# A minibinder for a bacterial OmpA-like domain

Target, an OmpA-like domain-containing protein: MMLAAQAVHFDYDSAEVRPTDTVRMELVARYLNAQPTFYLLVEGHCDERGTEQYNLTLGQRRAQSVRDALMKFGISPERVQTISYGEKVPVIASSDEVSYEENRRGEFVVYRPTEATSPAPTPVIVP

Starting binder, 71 residues: MIKELTPEKIEDMLAYYLEMYEQGFPLTPEELRFFRRLLAERNGGDFDDDDDDDEAFFALVRAVLARRAAR

The predicted pose of the binder on its target:
């Protein structure tokens, strides 16, 4: 079994979910539908260009766009929480275009609000 | 990848948002309610949906983080 949920990525200064990430978004939604007690946290991230305040807000908009996309696949909005780290948590702490591309992302974290320490079950996704 | 929300992850997130709050960065009400709910669930305390006193909340966050640092 493979976990298909991966980070989604954004173009420079954009909060629009790329069409190429639609398959990934659908797989995340199918996982949540198979696990009705799970909630999803979407973490928005930016590369370092711009002010910290601007990037905190951009990360918030990116995470909201991912949540909106998941709603199109039938996920109730209350099951998806968004947060932003702005530019503060890079995947790659370099100032080149490869690093910027990797850092412009939305990541997924699962949780169950009534079990603060319990790990999420391993997802089973069969295309 | 899908990650887990562990107690350590929650405390790391709270530390980051405390820093953002102290710098005056814009935090959304939805984000703050999320963290209020998470902290209440961890501590077994009551969650007050009407509580909008952010300074009181982050004072509690500071106390939680101080206990972690004392370990």
């Amino acid at each position: 079994m493979m976990l298909a949920a991966q980070a989604v990525h954004f173009d420079y200064d954009s909060a629009e979910v790329r069409p190429t990430d639609t398959v990934r978004m659908e797989l995340v939604a199918r996982y949540l539908n198979a696990q009705p007690t799970f909630y999803l946290l979407v973490e928005g991230h930016c590369d370092e260009r711009g002010t910290e305040q601007y990037n905190l807000t951009l990360g918030q908009r990116r995470a909201q766009s991912v949540r909106d996309a998941l709603m199109k696949f039938g996920i109730s909005p209350e099951r998806v929480q968004t947060i932003s780290y702005g530019e503060k948590v890079p995947v790659i702490a370099s100032s080149d275009e490869v690093s910027y591309e990797e850092n412009r992302r939305g990541e997924f974290v699962v949780y169950r609000p009534t079990e603060a320490t319990s790990p999420a079950p391993t997802p089973v996704i069969v295309p | 990848m899908i990650k887990e929300l562990t107690p350590e992850k929650i405390e790391d997130m709270l530390a980051y948002y405390l820093e953002m709050y102290e710098q005056g960065f814009p935090l959304t009400p939805e984000e703050l309610r999320f963290f209020r709910r998470l902290l209440a669930e961890r501590n077994g305390g009551d969650f007050d949906d009407d509580d909008d006193d952010d300074e009181a909340f982050f004072a509690l966050v500071r106390a939680v983080l101080a206990r972690r640092a004392a370990r």

The site spanned the target's strands around L41, I83 and V110, the loop carrying Y85 and K88, and the helical stretch from E52 to R67. The binder approached it with an N-terminal tail, helices 1 and 2, and the loop joining them. All structures and effects described here came from a predictive model and may not reflect real binding.

Each design was compared with the parent sequence, the best found up to that point. Replacements always refer to the binder.

## Helix 1 and the connecting loop

Predicted binding strength for the Y17R/L27M variant was lower than for the parent sequence. Binder Y17, in helix 1, had donated a hydrogen bond to the backbone of target S84, while loop residue L27 only grazed target L56 and Q60. The variant could not be placed reliably. Losing the tyrosine was a plausible cause, though the replacements were not separated.

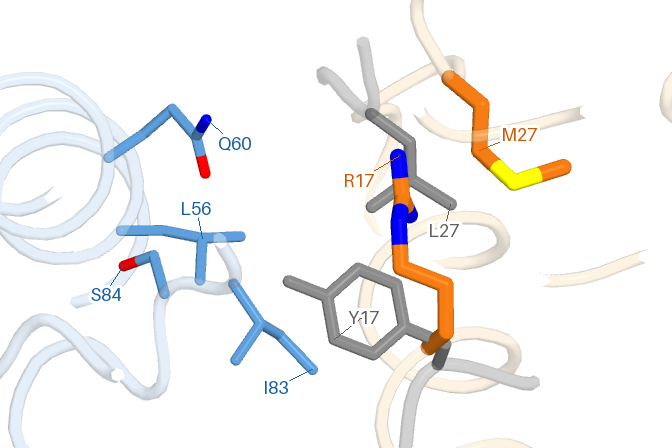
Y17R/L27M near target L56, Q60, I83 and S84, with old side chains gray, new ones orange and target residues blue. Only one of the repeated predictions is pictured each time, with dashes for its possible hydrogen bonds; only those that persist from model to model count as bonds in the text.

With F25H, the modelled affinity stayed about where it was. The loop phenylalanine had rested against target E52 and L56, whereas histidine merely brushed L56. Those ring contacts seemed dispensable, but the parent sequence was kept.

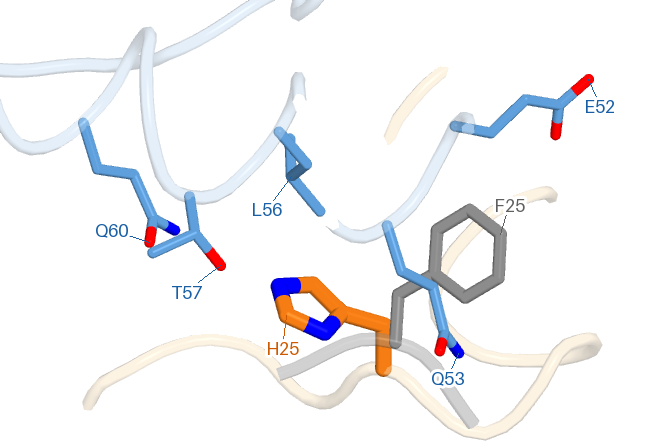
F25H beside target E52, Q53 and L56.

The Y16W/Y17K/E30K/F34Y mutant was expected to bind far less avidly than the parent sequence. In helix 1, Y16 had lain against target Y85 and K88, and Y17 had bonded to target S84. In helix 2, E30 had paired with target R67, and F34 had covered target L41, Q81, I83 and Y111. Lysine facing arginine might repel, but with no dependable pose, blame could not be assigned.

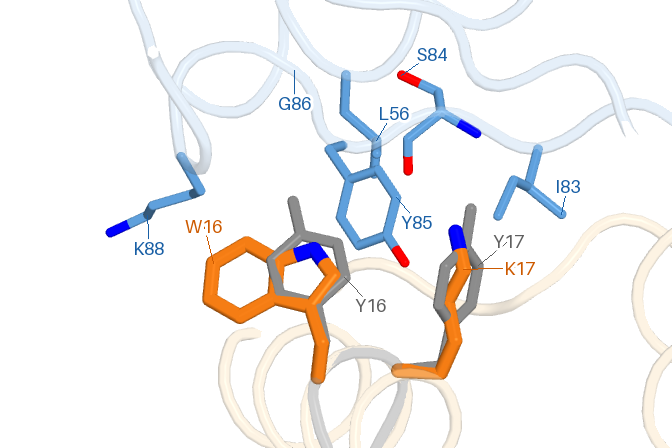
Y16W/Y17K near target S84, Y85 and K88, with the variant laid onto the parent's pose.

Upon F25N, the complex was predicted to form more readily. The small, polar asparagine sat against target Q53 and L56 instead of E52 and L56. Meanwhile binder M20 and Q23 both reached target E52, although binder P26 and E31 lost contacts. Removing the ring may have let helix 1 settle closer, something the bulkier histidine had not achieved. This design became the parent sequence.

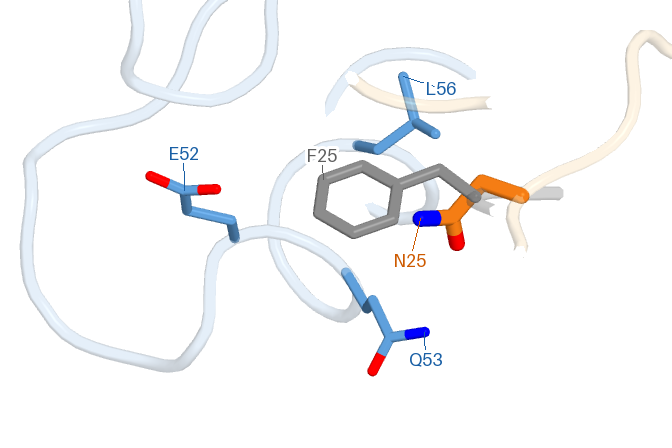
F25N with target E52, Q53 and L56.

For predicted binding, E4D/Q23Y was detrimental. Tail position 4 hardly met the target with either acid. Binder Q23, however, had hydrogen-bonded to target E52 and, through its backbone, to Q53. Tyrosine made neither bond, and binder M20 also left E52. Position 23 was the likelier cause, though it was not changed alone.

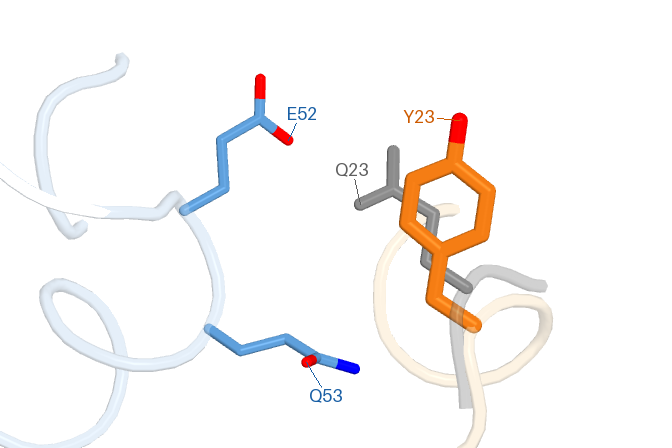
Q23Y next to target E52 and Q53.

The M20Q design bound more weakly than the parent sequence in the model. Methionine in helix 1 had touched target E52 and L56; glutamine kept only L56, and the bond from binder Q23 to E52 disappeared. A nonpolar side chain probably suited the neighbouring leucine better than an amide.

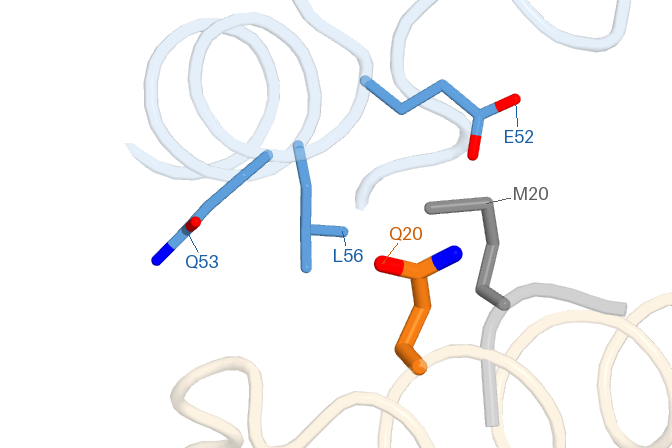
M20Q near target E52, Q53 and L56.

## The tail and both helices along the target's strands

Computed binding strength for M13L seemed level with the parent sequence. In helix 1, methionine had contacted target I83 and Y85, while leucine met L41. Binder Y16 shifted from target L56 and K88 toward I83 and S84. One set of contacts apparently substituted for another, and M13 was retained.

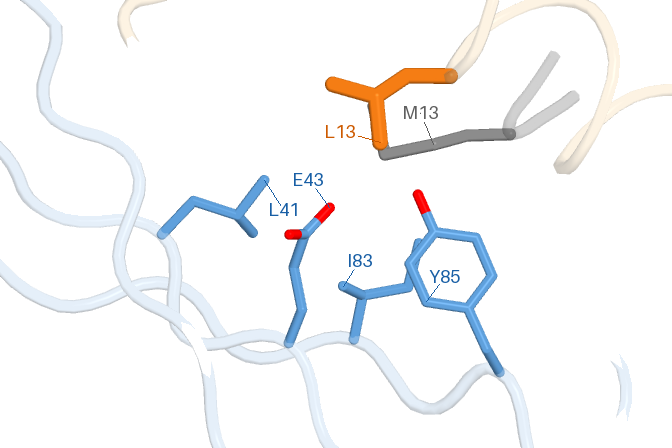
M13L among target L41, I83 and Y85.

With L5Y/Y16R, predicted affinity fell sharply. Tail residue L5 had nestled against target V109 and Y111, and binder Y16 against target L56, Y85 and K88. No credible complex emerged. Tyrosine may have crowded the first site, or arginine may have been repelled by K88.

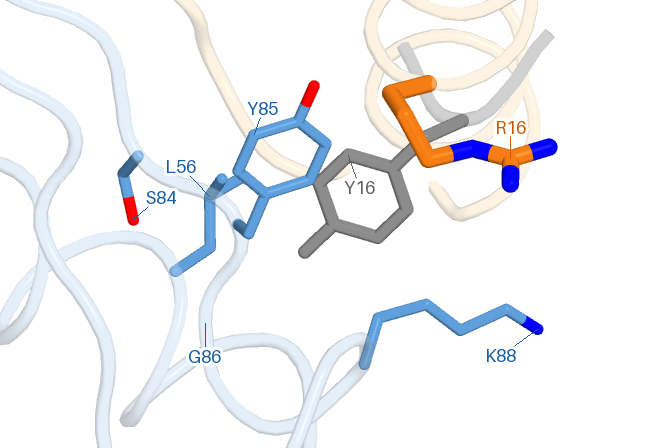
Y16R near target L56, Y85 and K88, superposed on the parent's pose.

The M13Y/N25S/F34Y/R37W mutant was expected to bind much less avidly than the parent sequence. It altered the binder's contacts from M13 to target I83 and Y85, N25 to target Q53 and L56, F34 to the patch around target L41, and R37 to target T117. Its position on the target was uncertain. F34Y had again accompanied a large loss, perhaps because a hydroxyl suited that largely nonpolar patch poorly, but it was never isolated.

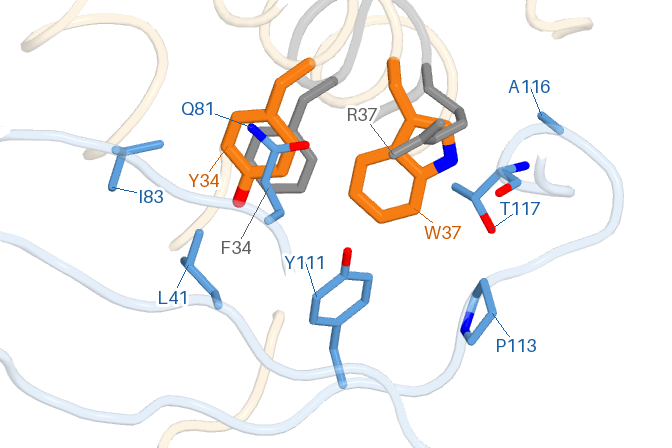
F34Y/R37W near target L41, I83, Y111 and T117, overlaid on the parent's pose.

Upon E30Q, the modelled complex formed about as readily. This helix 2 position exchanged its salt bridge with target R67 for hydrogen bonds to target Q81 and T82. The new polar contacts may have offset the lost charge pair. The parent sequence stood.

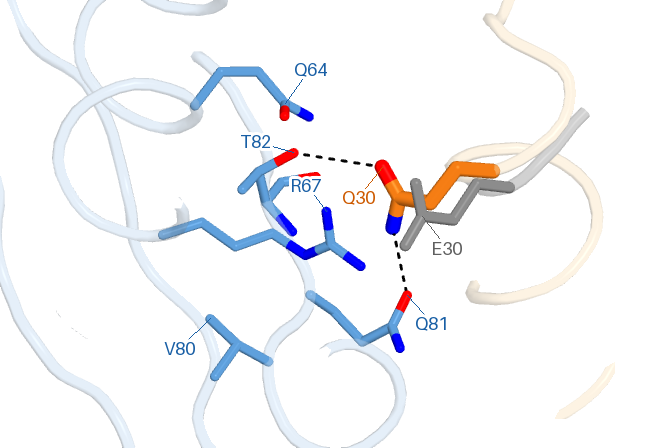
E30Q with target R67, Q81 and T82.

In the predictions, K3L/M13Q was detrimental to binding. Tail residue K3 had formed a salt bridge with target E107 and a backbone hydrogen bond with V110; leucine only skimmed V109. Binder Q13 bonded to the backbone of target S84 but gave up I83, and the whole binder shifted. Either a loosened tail or reduced nonpolar contact could have been responsible.

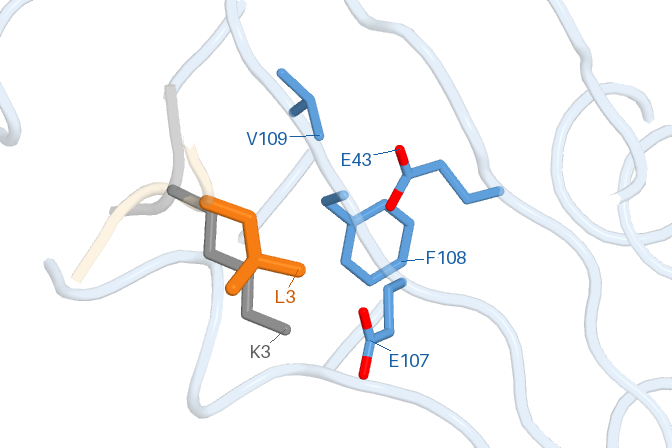
K3L beside target E107, F108 and V109.

The R37S design was computed to bind about as strongly as the parent sequence and was not adopted. Arginine in helix 2 had leaned on target T117, while serine scarcely reached T114. This peripheral loop contact seemed to contribute little.

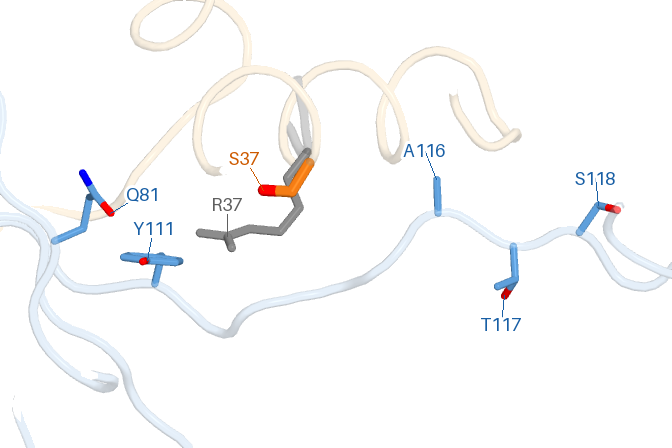
R37S near target A116, T117 and S118.

Predicted binding strength for Y16L was lower than for the parent sequence. Leucine still touched target Y85 and K88, but lost L56 and the hydrogen bond to the Y85 backbone. Binder M13 and M20 also shed contacts. Either the ring or its hydroxyl might have mattered, and this design could not distinguish them.

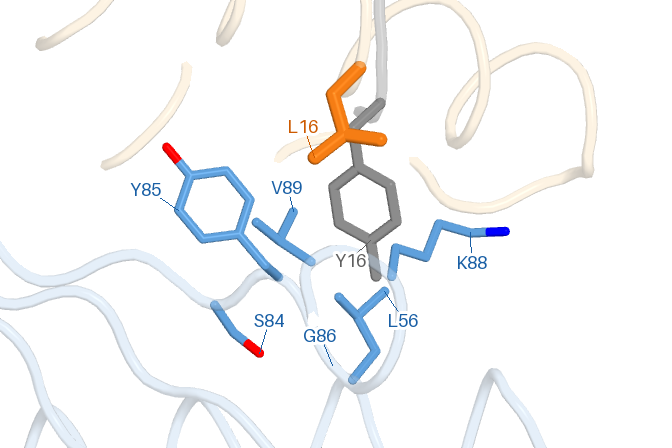
Y16L with target L56, Y85 and K88.

With I2M/E31N, the modelled affinity rose. In the tail, flexible methionine kept isoleucine's contacts with target Y31 and V110 and added F108. In helix 2, E31 had been only loosely engaged, whereas the shorter asparagine hydrogen-bonded to the backbone of target T82. Binder E30 gained a bond to T82 as well. Either replacement could have helped, and both entered the parent sequence.

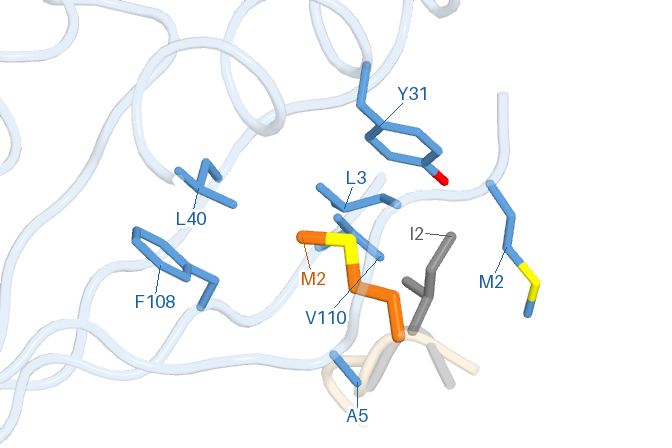
I2M among target Y31, F108 and V110.

The K3Q/E4V/M13Y/Y16F mutant was expected to bind more avidly than the parent sequence. Binder Q3 replaced the salt bridge to target E107 with a hydrogen bond and kept the backbone pairing with V110, while V4 remained peripheral. Binder Y13 lay across target L41, I83 and Y85 and added a hydrogen bond to E43. Binder F16 retained target L56, Y85 and K88 without a hydroxyl, suggesting that leucine had chiefly lacked the ring. No replacement could be credited alone, and all were carried forward.

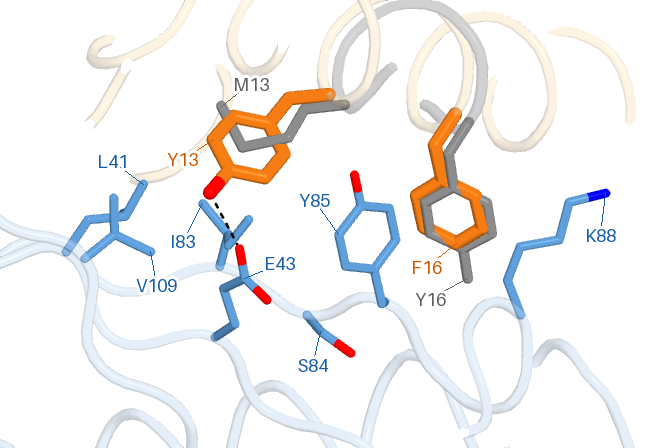
M13Y/Y16F with target L41, E43, I83, Y85 and K88.

## The target's Y85 loop and adjacent helix

Upon F16E/E30I, the complex was predicted to form far less readily. Binder E16 made a salt bridge with target K88 but lost L56. Binder I30 could not keep the polar bonds to target R67 and T82. The binder moved, and its M2 left target Y31, F108 and V110. The new charge pair apparently could not compensate for these losses.

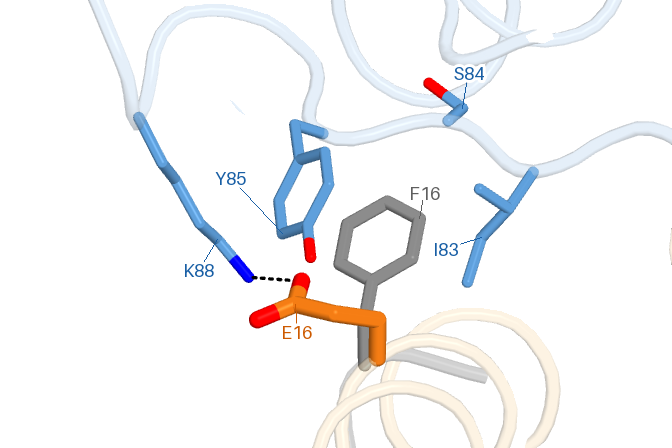
F16E near target Y85 and K88, with the old binder laid onto the new pose.

For predicted binding, Y17F was severely detrimental. It removed only the hydroxyl that had bonded to the backbone of target S84, yet the model no longer found a trustworthy pose. That bond probably anchored helix 1, consistent with the losses in the earlier designs carrying arginine or lysine here.

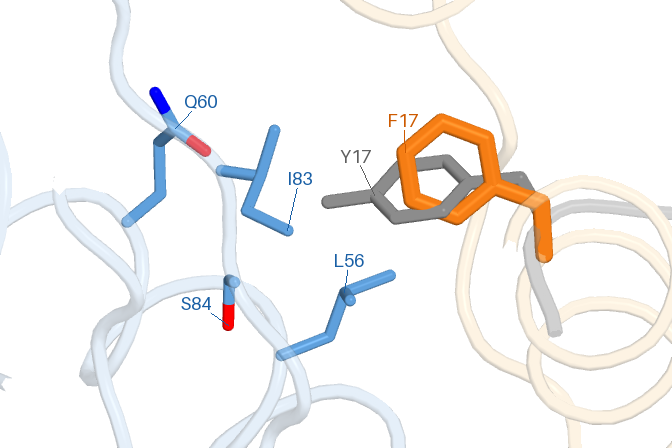
Y17F near target I83 and S84, superposed on the parent's pose.

The Q23K design bound more strongly than the parent sequence in the model. By this stage, glutamine in helix 1 made only slight contact with target E52, and lysine turned that into a salt bridge. The attraction seemingly outweighed both the approach of binder E19 to the like-charged E52 and the lost contact between binder N25 and target Q53. The replacement was kept.

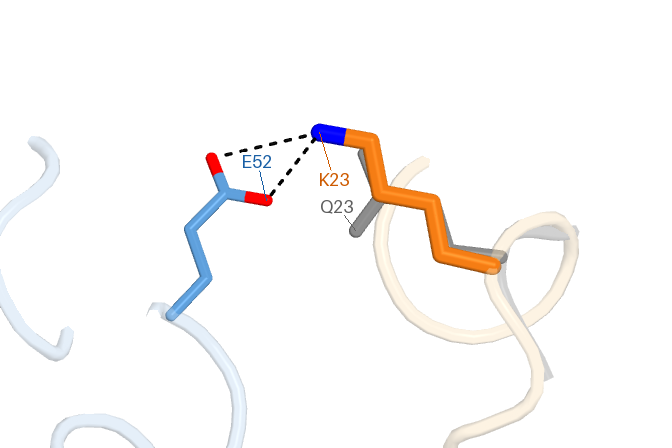
Q23K facing target E52.

## The whole interface

The Q23K design was the best overall, with a confidently modelled interface and far better predicted binding than the starting binder. It carried I2M/K3Q/E4V/M13Y/Y16F/Q23K/F25N/E31N.

Final sequence: MMQVLTPEKIEDYLAFYLEMYEKGNPLTPENLRFFRRLLAERNGGDFDDDDDDDEAFFALVRAVLARRAAR

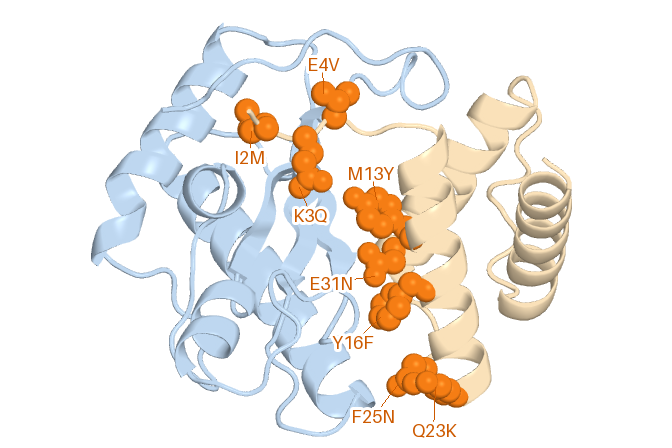
The final complex, with the target pale blue, the binder pale orange and side chains differing from the start as orange spheres.

The predictions favored a tail whose backbone paired with target F108 and V110, with nonpolar side chains at binder positions 2 and 5 and a polar partner for target E107 at position 3. In helix 1, they favored tyrosine at 17 for the target's S84 backbone, phenylalanine or tyrosine at 16 against target Y85 and K88, methionine at 20 against target L56, and lysine at 23 opposite target E52. Tyrosine at 13 combined nonpolar contact with a bond to target E43, though its benefit was never isolated.

In the binder's loop, asparagine was preferred to a ring at 25. In helix 2, the best design had glutamate at 30 facing target R67, asparagine at 31 bonding to target T82, and F34 and F35 over the patch formed by target L41, I83 and Y111. Glutamine was tolerated at 30, as was serine at 37.

The clearest changes to avoid were removing the hydroxyl at binder position 17, putting leucine at 16, and putting glutamine at 20. Charges at 16, lysine or isoleucine at 30, and tyrosine at 5 or 34 also warranted caution, although their predicted losses came only in combination with other replacements.